Student: A lone tyrosine is the only aromatic residue at this site on acylphosphatase from Clostridium beijerinckii. Here are the sequences, numbered sequentially rather than by an antibody scheme.

Target: MIRYSAIVQGRVQGVGFRYFIQLTACKLSLTGWCKNLMNGNVEIEVQGLENNVLSFVSEIKKGNGFAKVSDIDLNILPVLDGEKKFSIKY

Starting nanobody: QVQLQESGGGLVQAGGSLRLSCAASAAISSFNLMGWYRQAPGKERAAAAAAGRNGVSGAADSVKGRFTISRDNAKNTVYLQMNSLKPEDTAVYYCAAIRFGSGYTRYWGQGTQVTVSS

Modelled complex:
Amino acid sequence: MIRYSAIVQGRVQGVGFRYFIQLTACKLSLTGWCKNLMNGNVEIEVQGLENNVLSFVSEIKKGNGFAKVSDIDLNILPVLDGEKKFSIKY
Amino acid sequence: QVQLQESGGGLVQAGGSLRLSCAASAAISSFNLMGWYRQAPGKERAAAAAAGRNGVSGAADSVKGRFTISRDNAKNTVYLQMNSLKPEDTAVYYCAAIRFGSGYTRYWGQGTQVTVSS
């Protein structure tokens, strides 16, 4: 189990990106959340098996065909107990 | 091909400090994440500390407050400052770097032994 925070930069708001993030996390059995930031970035916290978390980040960097990801800033976080879903926060 | 070379391991008494270095053969700014893993005898390799490109870093609970990671982009080097060392910190310490493209690639160093005597 590993937990990352990610700040995703680029043309990433208003393009269905958070829904894509949530679906990708669910496919990879990951928990956490994502939200739009006021500066136009998307913030993610994601937790699960390390290889699945790394695969998630690579899929997010590719985008959904509408989002253009220019950079991702990653950091490790403490793992949370009892997190069961990947949610979109507003 | 990226090469990572650790140095600075060795024998230290409990309560002591060590500073590990990891020299990269490529600009460390090209990696999305760099960090240190450790493998104690009979245990799986586990993440200890990591830093992103913008200097934000984190550490595993077992070493939180004792280990500090830093990056020197000019020297292509990542450091692990280990303070208040305990015998339980005895392990082989591996530098790792992660780059994302169409997938991801994780690069490993060869490891450096840290032994903490009581």

What surrounds that tyrosine?

Tutor: Tyr4 sits on a strand near two other stretches of the target: a helix from Glu50 to Lys62 and a strand from Asp71 to Ile76. All structures and outcomes here are computed predictions, plausible but untested by experiment.

Student: What happens if the nanobody takes leucine 33 to serine in CDR1 and tyrosine 104 to phenylalanine in CDR3?

Tutor: The variant ranks about the same, so the starting design remains the current lead. Position 33 keeps the target's Leu74 but loses Tyr4, and position 104 gives up its hydrogen bond to Asn51. New hydrogen bonds to the target's Ile72 and Asp73 may compensate.

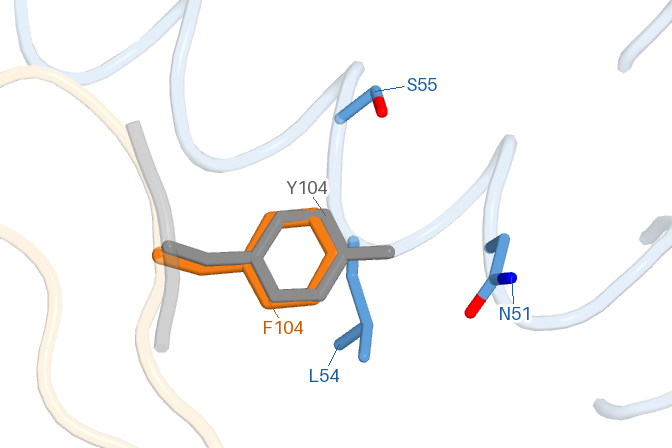
Tyrosine 104 to phenylalanine beside the target's Asn51, Leu54 and Ser55, with the old side chain gray, the new one orange and target residues blue. The close-ups each come from a single predicted structure, whose polar contacts are dashed; some don't hold up in repeat predictions, and the text doesn't count them.

Student: And leucine 33 to proline, with arginine 106 to tyrosine in CDR3?

Tutor: That ranks worse, and the model cannot place it reliably. Tyrosine lacks the charge for Arg106's salt bridge to the target's Glu50, and proline may distort CDR1.

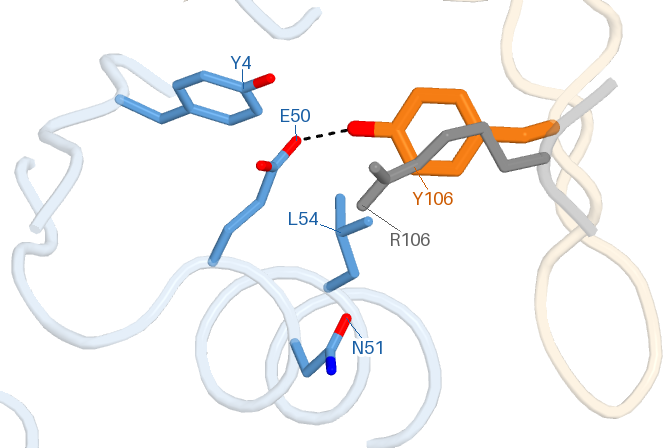
Arginine 106 to tyrosine near the target's Glu50, Asn51 and Leu54.

Student: What about leucine 33 to phenylalanine and tyrosine 104 to arginine?

Tutor: The pair is predicted to impair binding greatly. With no dependable structure, I can only infer that phenylalanine crowds the target's Tyr4 and Leu74, or that arginine covers its Leu54 poorly.

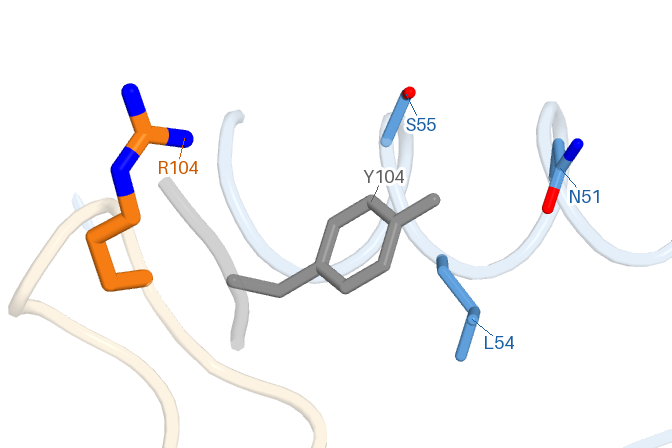
Tyrosine 104 to arginine, laid onto the earlier pose, with the target's Asn51, Leu54 and Ser55.

Student: Suppose CDR1 takes asparagine 32 to histidine, and CDR2 takes glycine 55 to isoleucine and valine 56 to proline?

Tutor: This ranks better and becomes the current lead. Ile55 supplies a side chain where glycine has none, taking over from Val56 against the target's Asn75. His32 only grazes the target, and proline may stiffen the loop. Any of them could contribute.

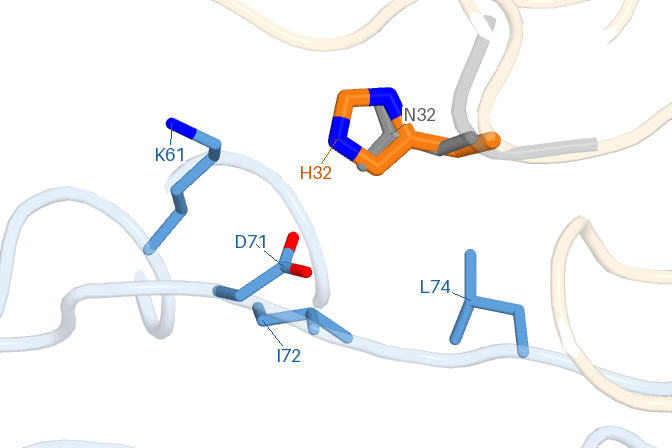
Asparagine 32 to histidine near the target's Lys61, Asp71, Ile72 and Leu74.

Student: How do arginine 53 to lysine in CDR2 and isoleucine 98 to phenylalanine in CDR3 fare?

Tutor: They rank worse. Lysine keeps the salt bridge to the target's Asp71 but loses arginine's hydrogen bond to the Ile72 backbone, so charge alone may not suffice. Phe98 gains packing on the target's Leu54, while the nanobody's Phe100 loses Lys61.

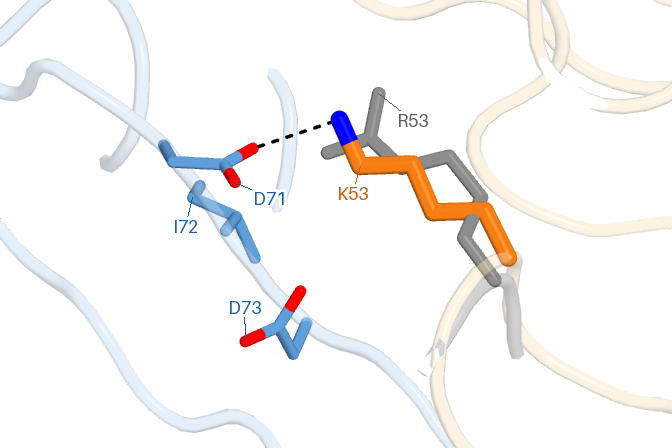
Arginine 53 to lysine beside the target's Asp71, Ile72 and Asp73.

Student: What of alanine 59 to tyrosine in CDR2 and threonine 105 to serine in CDR3?

Tutor: They are predicted to improve binding, and both carry forward. Tyr59 merely brushes the target's Ile76 and Pro78, and position 105 makes no lasting contact either way. The benefit may be indirect: the nanobody's Ile55 now also lies against Asp73 and Leu74, and its Pro56 backbone hydrogen-bonds to Asn75, though Gly52 loses a backbone bond to Leu74.

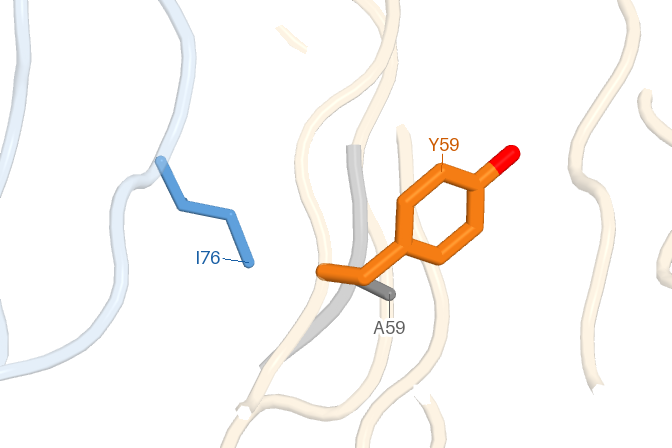
Alanine 59 to tyrosine near the target's Ile76.

Student: And alanine 50 to glycine and glycine 58 to serine in CDR2, with phenylalanine 100 to leucine in CDR3?

Tutor: The variant ranks worse. Phe100 spans the target's Leu54, Val57, Ser58, Lys61 and Leu74, whereas the smaller leucine keeps only Val57 and Lys61. Gly50 also loosens contact with the target's Ile76. The lost packing probably outweighs Ser58's hydrogen bonds to the target strand.

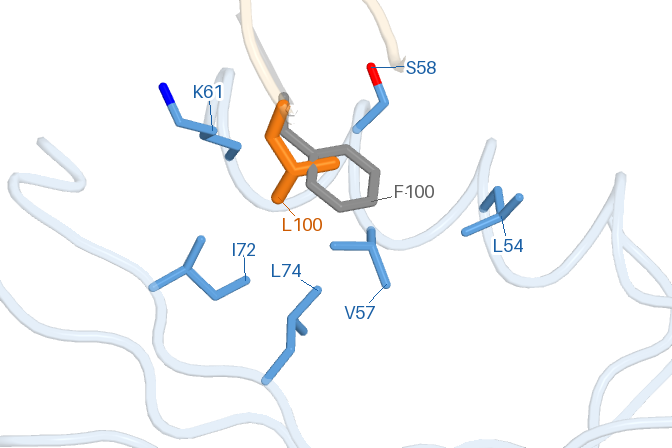
Phenylalanine 100 to leucine among the target's Leu54, Val57, Ser58, Lys61 and Leu74.

Student: Within CDR2, what about alanine 51 to serine, glycine 52 to proline and glycine 58 to leucine?

Tutor: That ranks far worse, and its placement is uncertain. Both glycines lie beside the target's Asn75, with Gly58 hydrogen-bonding to it through the backbone. Larger or stiffer residues may prevent this close approach.

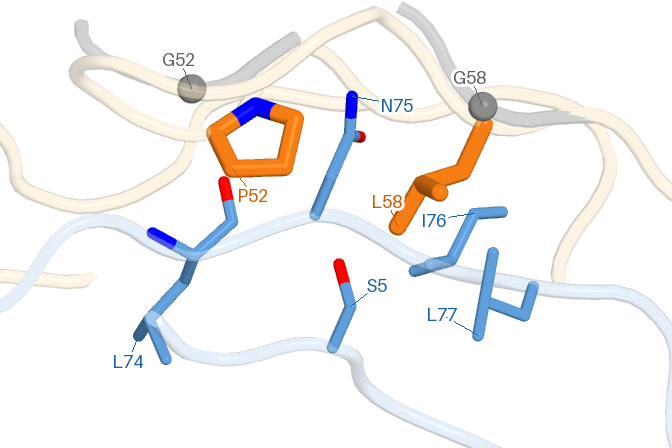
Glycine 58 to leucine and glycine 52 to proline, laid onto the earlier pose, along the target's Leu74 to Leu77.

Student: And glycine 52 to proline with arginine 53 to serine?

Tutor: Predicted binding is badly impaired, with no trustworthy pose. Serine cannot form the salt bridge to the target's Asp71, and proline restricts the backbone, so either could be responsible.

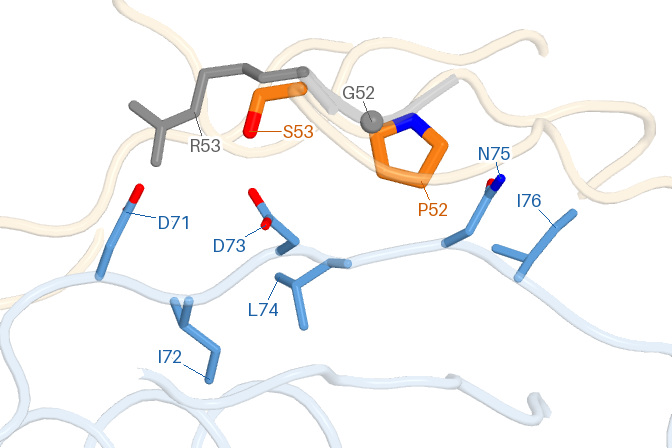
Glycine 52 to proline and arginine 53 to serine, laid onto the earlier pose, along the target's Asp71 to Ile76.

Student: What follows from histidine 32 to phenylalanine, asparagine 54 to arginine in CDR2 and tyrosine 59 to leucine?

Tutor: A far worse ranking. Arg54 turns a hydrogen bond with the target's Asp73 into a salt bridge, and Phe32 rests on Lys61. However, Leu59 loses touch and the nanobody's Ile55 comes off the strand, suggesting that the added charge pair cannot repay the lost fit.

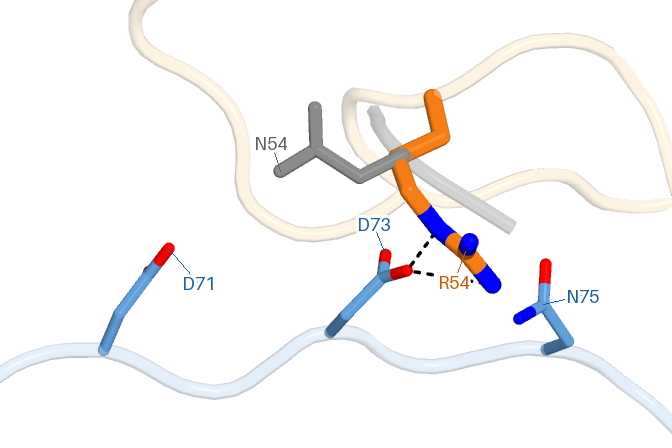
Asparagine 54 to arginine near the target's Asp71, Asp73 and Asn75.

Student: How about proline 56 to lysine, tyrosine 59 to lysine and phenylalanine 100 to tyrosine?

Tutor: These are predicted to impair binding. Tyr100 adds a hydrogen bond to the target's Leu54 backbone in place of packing on that residue. Neither lysine holds a contact, and the nanobody's backbone bonds to Asn75 from positions 56 and 58 disappear, so the cost may lie in CDR2.

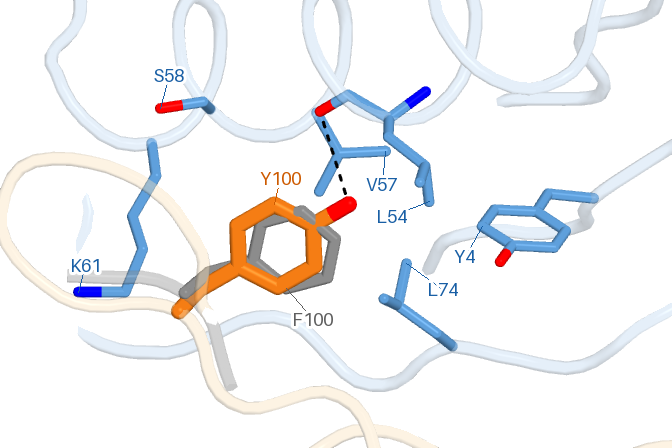
Phenylalanine 100 to tyrosine among the target's Tyr4, Leu54, Val57, Ser58, Lys61 and Leu74.

Student: What if CDR2 takes glycine 52 to threonine and serine 57 to phenylalanine, and CDR3 takes glycine 101 to alanine?

Tutor: It ranks much worse. Thr52 gains contacts with the target's Leu74 and Ile76, but the nanobody's Leu33 and Ala50 lose their packing on those same residues. Threonine may displace its neighbors, while Phe57 and Ala101 offer little contact in return.

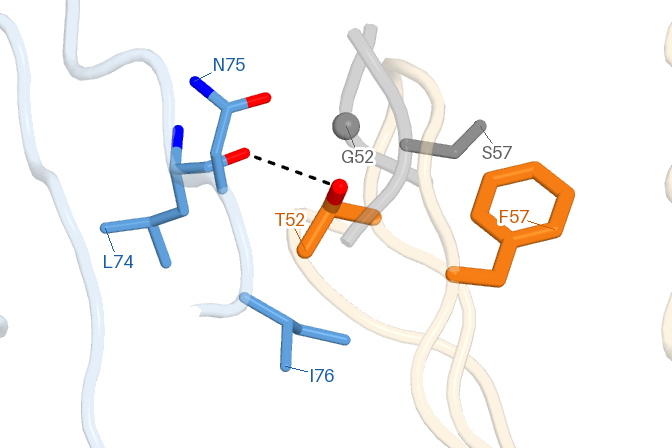
Glycine 52 to threonine and serine 57 to phenylalanine beside the target's Leu74, Asn75 and Ile76.

Student: And arginine 53 to leucine, serine 57 to aspartate and, in CDR3, serine 102 to arginine?

Tutor: The ranking is far worse, and no convincing complex emerges. Leucine removes the partner for the target's Asp71, and Arg102 might be repelled by its Lys62, though both explanations are inferences.

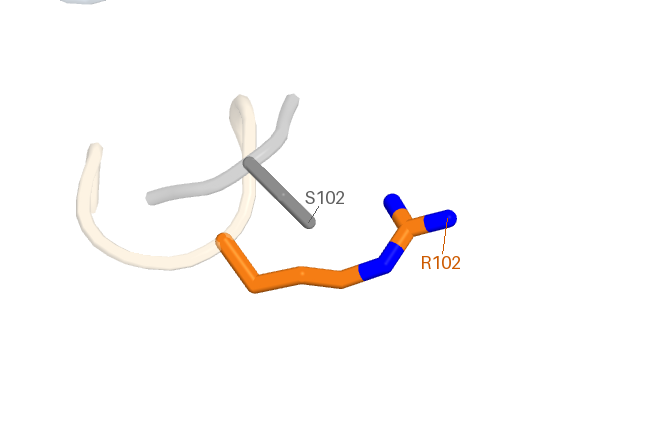
Serine 102 to arginine, laid onto the earlier pose, with no target residue close enough to draw.

Student: What about leucine 33 to tyrosine and alanine 51 to valine?

Tutor: They are predicted to impair binding severely. Position 33 still lies on the target's Tyr4 and Leu74, and position 51 still skims Asn75, so the contacts do not explain the drop.

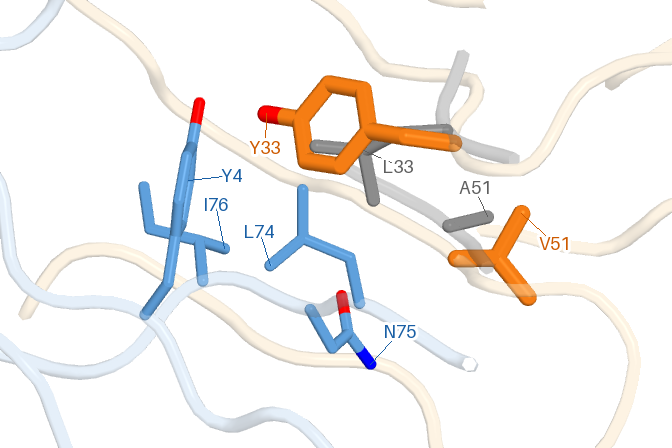
Leucine 33 to tyrosine and alanine 51 to valine near the target's Tyr4, Leu74, Asn75 and Ile76.

Student: And serine 57 to methionine with phenylalanine 100 to tryptophan?

Tutor: This ranks better and takes over as the current lead. Trp100 keeps phenylalanine's contacts, reaches the target's Tyr4 and hydrogen-bonds to the Leu54 backbone. Its larger ring, with an NH donor, seems suited to this mostly hydrophobic patch. Met57 hardly engages the target, but the nanobody's backbone bonds to Asn75 shift from positions 56 and 58 to 50 and 55, so tryptophan cannot take sole credit.

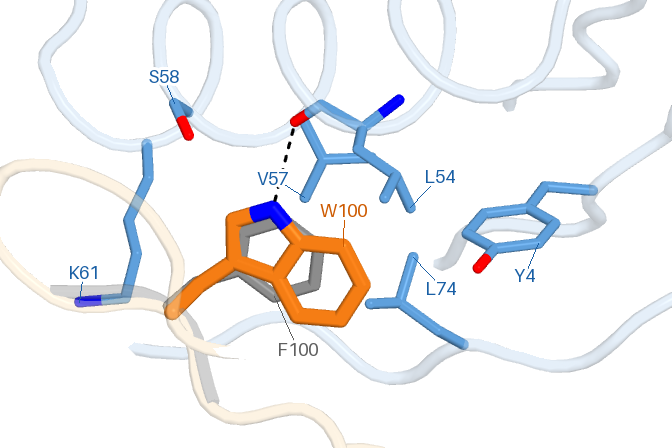
Phenylalanine 100 to tryptophan among the target's Tyr4, Leu54, Val57, Ser58, Lys61 and Leu74.

Student: How do alanine 50 to serine and glycine 58 to glutamine compare?

Tutor: They rank far worse, without a credible pose. Both positions lie by the target's Ile76, whose hydrophobic side chain may be a poor neighbor for polar replacements.

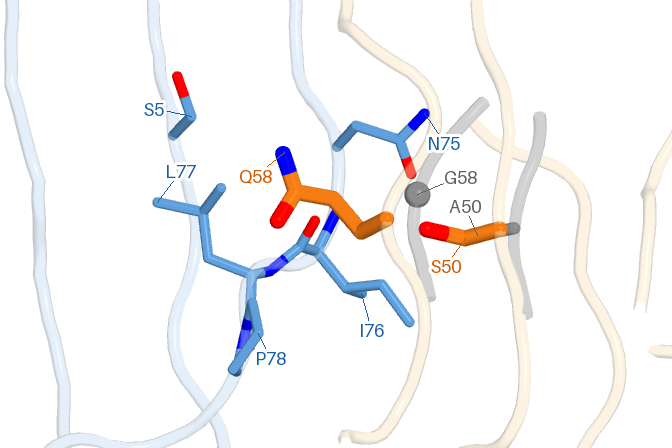
Alanine 50 to serine and glycine 58 to glutamine, laid onto the earlier pose, near the target's Asn75 to Pro78.

Student: What about restoring two starting residues, isoleucine 55 to glycine and tryptophan 100 to phenylalanine?

Tutor: That is predicted to impair binding. Gly55 abandons the target's Asp73, Leu74 and Asn75, while Phe100 loses Tyr4 and the bond to Leu54. This supports keeping the pair without separating their contributions.

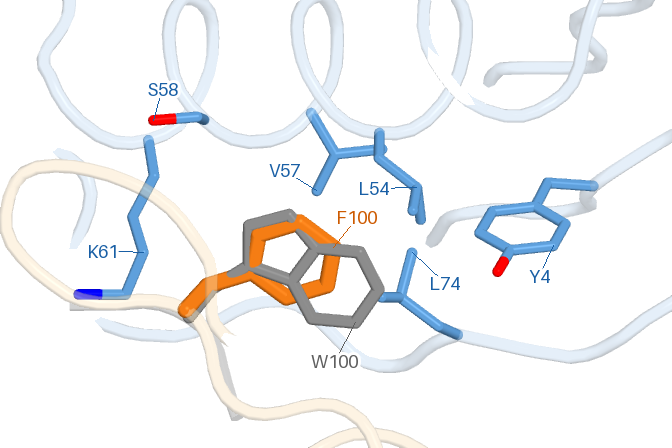
Tryptophan 100 to phenylalanine among the target's Tyr4, Leu54, Val57, Ser58, Lys61 and Leu74.

Student: And isoleucine 55 to valine with serine 102 to methionine?

Tutor: It ranks worse. Valine, one carbon shorter, still rests on the target's Asn75 but loses Asp73, Leu74 and the backbone bond. Position 102 only brushes the target's Lys62 either way, making the shorter side chain the likelier cause.

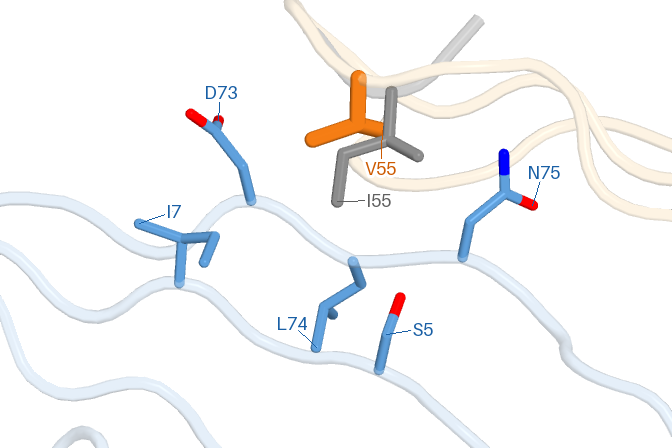
Isoleucine 55 to valine beside the target's Asp73, Leu74 and Asn75.

Student: What of alanine 50 to threonine, glycine 58 to tyrosine and tyrosine 59 to isoleucine?

Tutor: The variant ranks far worse. Thr50 adds a hydrogen bond to the target's Asn75, Tyr58 covers Ile76 through Pro78, and Ile59 falls out of contact. Meanwhile the nanobody's Leu33 loses Leu74 and its Tyr37 loses packing on Glu50, so the added bulk may shift the interface.

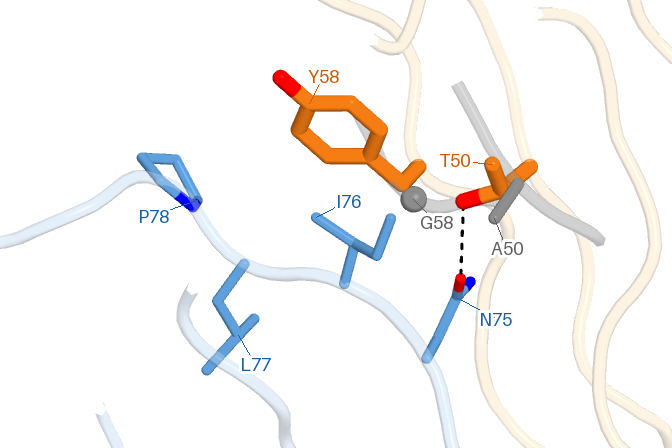
Alanine 50 to threonine and glycine 58 to tyrosine beside the target's Asn75 to Pro78.

Student: Which design is best overall?

Tutor: The one carrying His32, Ile55, Pro56, Met57, Tyr59, Trp100 and Ser105. It ranks far better than the start, and its interface is predicted with confidence.

Final nanobody: QVQLQESGGGLVQAGGSLRLSCAASAAISSFHLMGWYRQAPGKERAAAAAAGRNIPMGYADSVKGRFTISRDNAKNTVYLQMNSLKPEDTAVYYCAAIRWGSGYSRYWGQGTQVTVSS

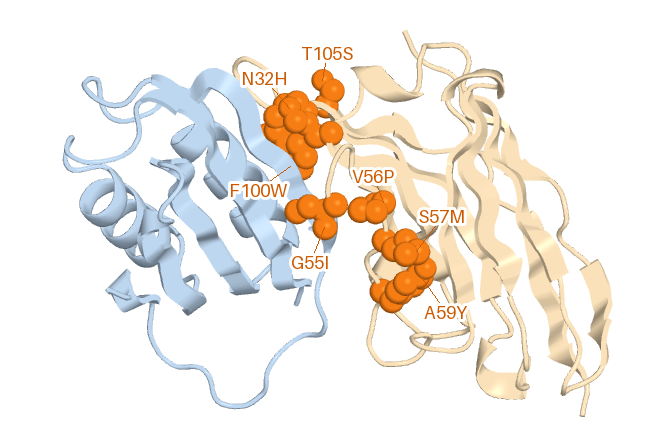
The final complex, with the target pale blue, the nanobody pale orange and side chains that differ from the start as orange spheres.

Student: So what does this target want from a binder?

Tutor: The predictions favor a large aromatic residue at nanobody position 100, preferably tryptophan, between the target's helix, Tyr4 and Leu74. They favor Ile55 along the target's Asp73 to Asn75, with CDR2 close enough for backbone hydrogen bonds. The target's acidic residues have polar partners: Arg53 for Asp71, Asn54 for Asp73, and Arg106 and framework Tyr37 for Glu50. The nanobody's Leu33 and Tyr104 add packing, though serine and phenylalanine there are tolerated together.

The predictions disfavor shrinking positions 55 or 100, replacing Arg53, putting a ring at 33, and disturbing the small Ala50, Ala51, Gly52 and Gly58. Because substitutions always come in groups, these are patterns rather than isolated effects, but new contacts repeatedly fail to pay when existing packing is lost.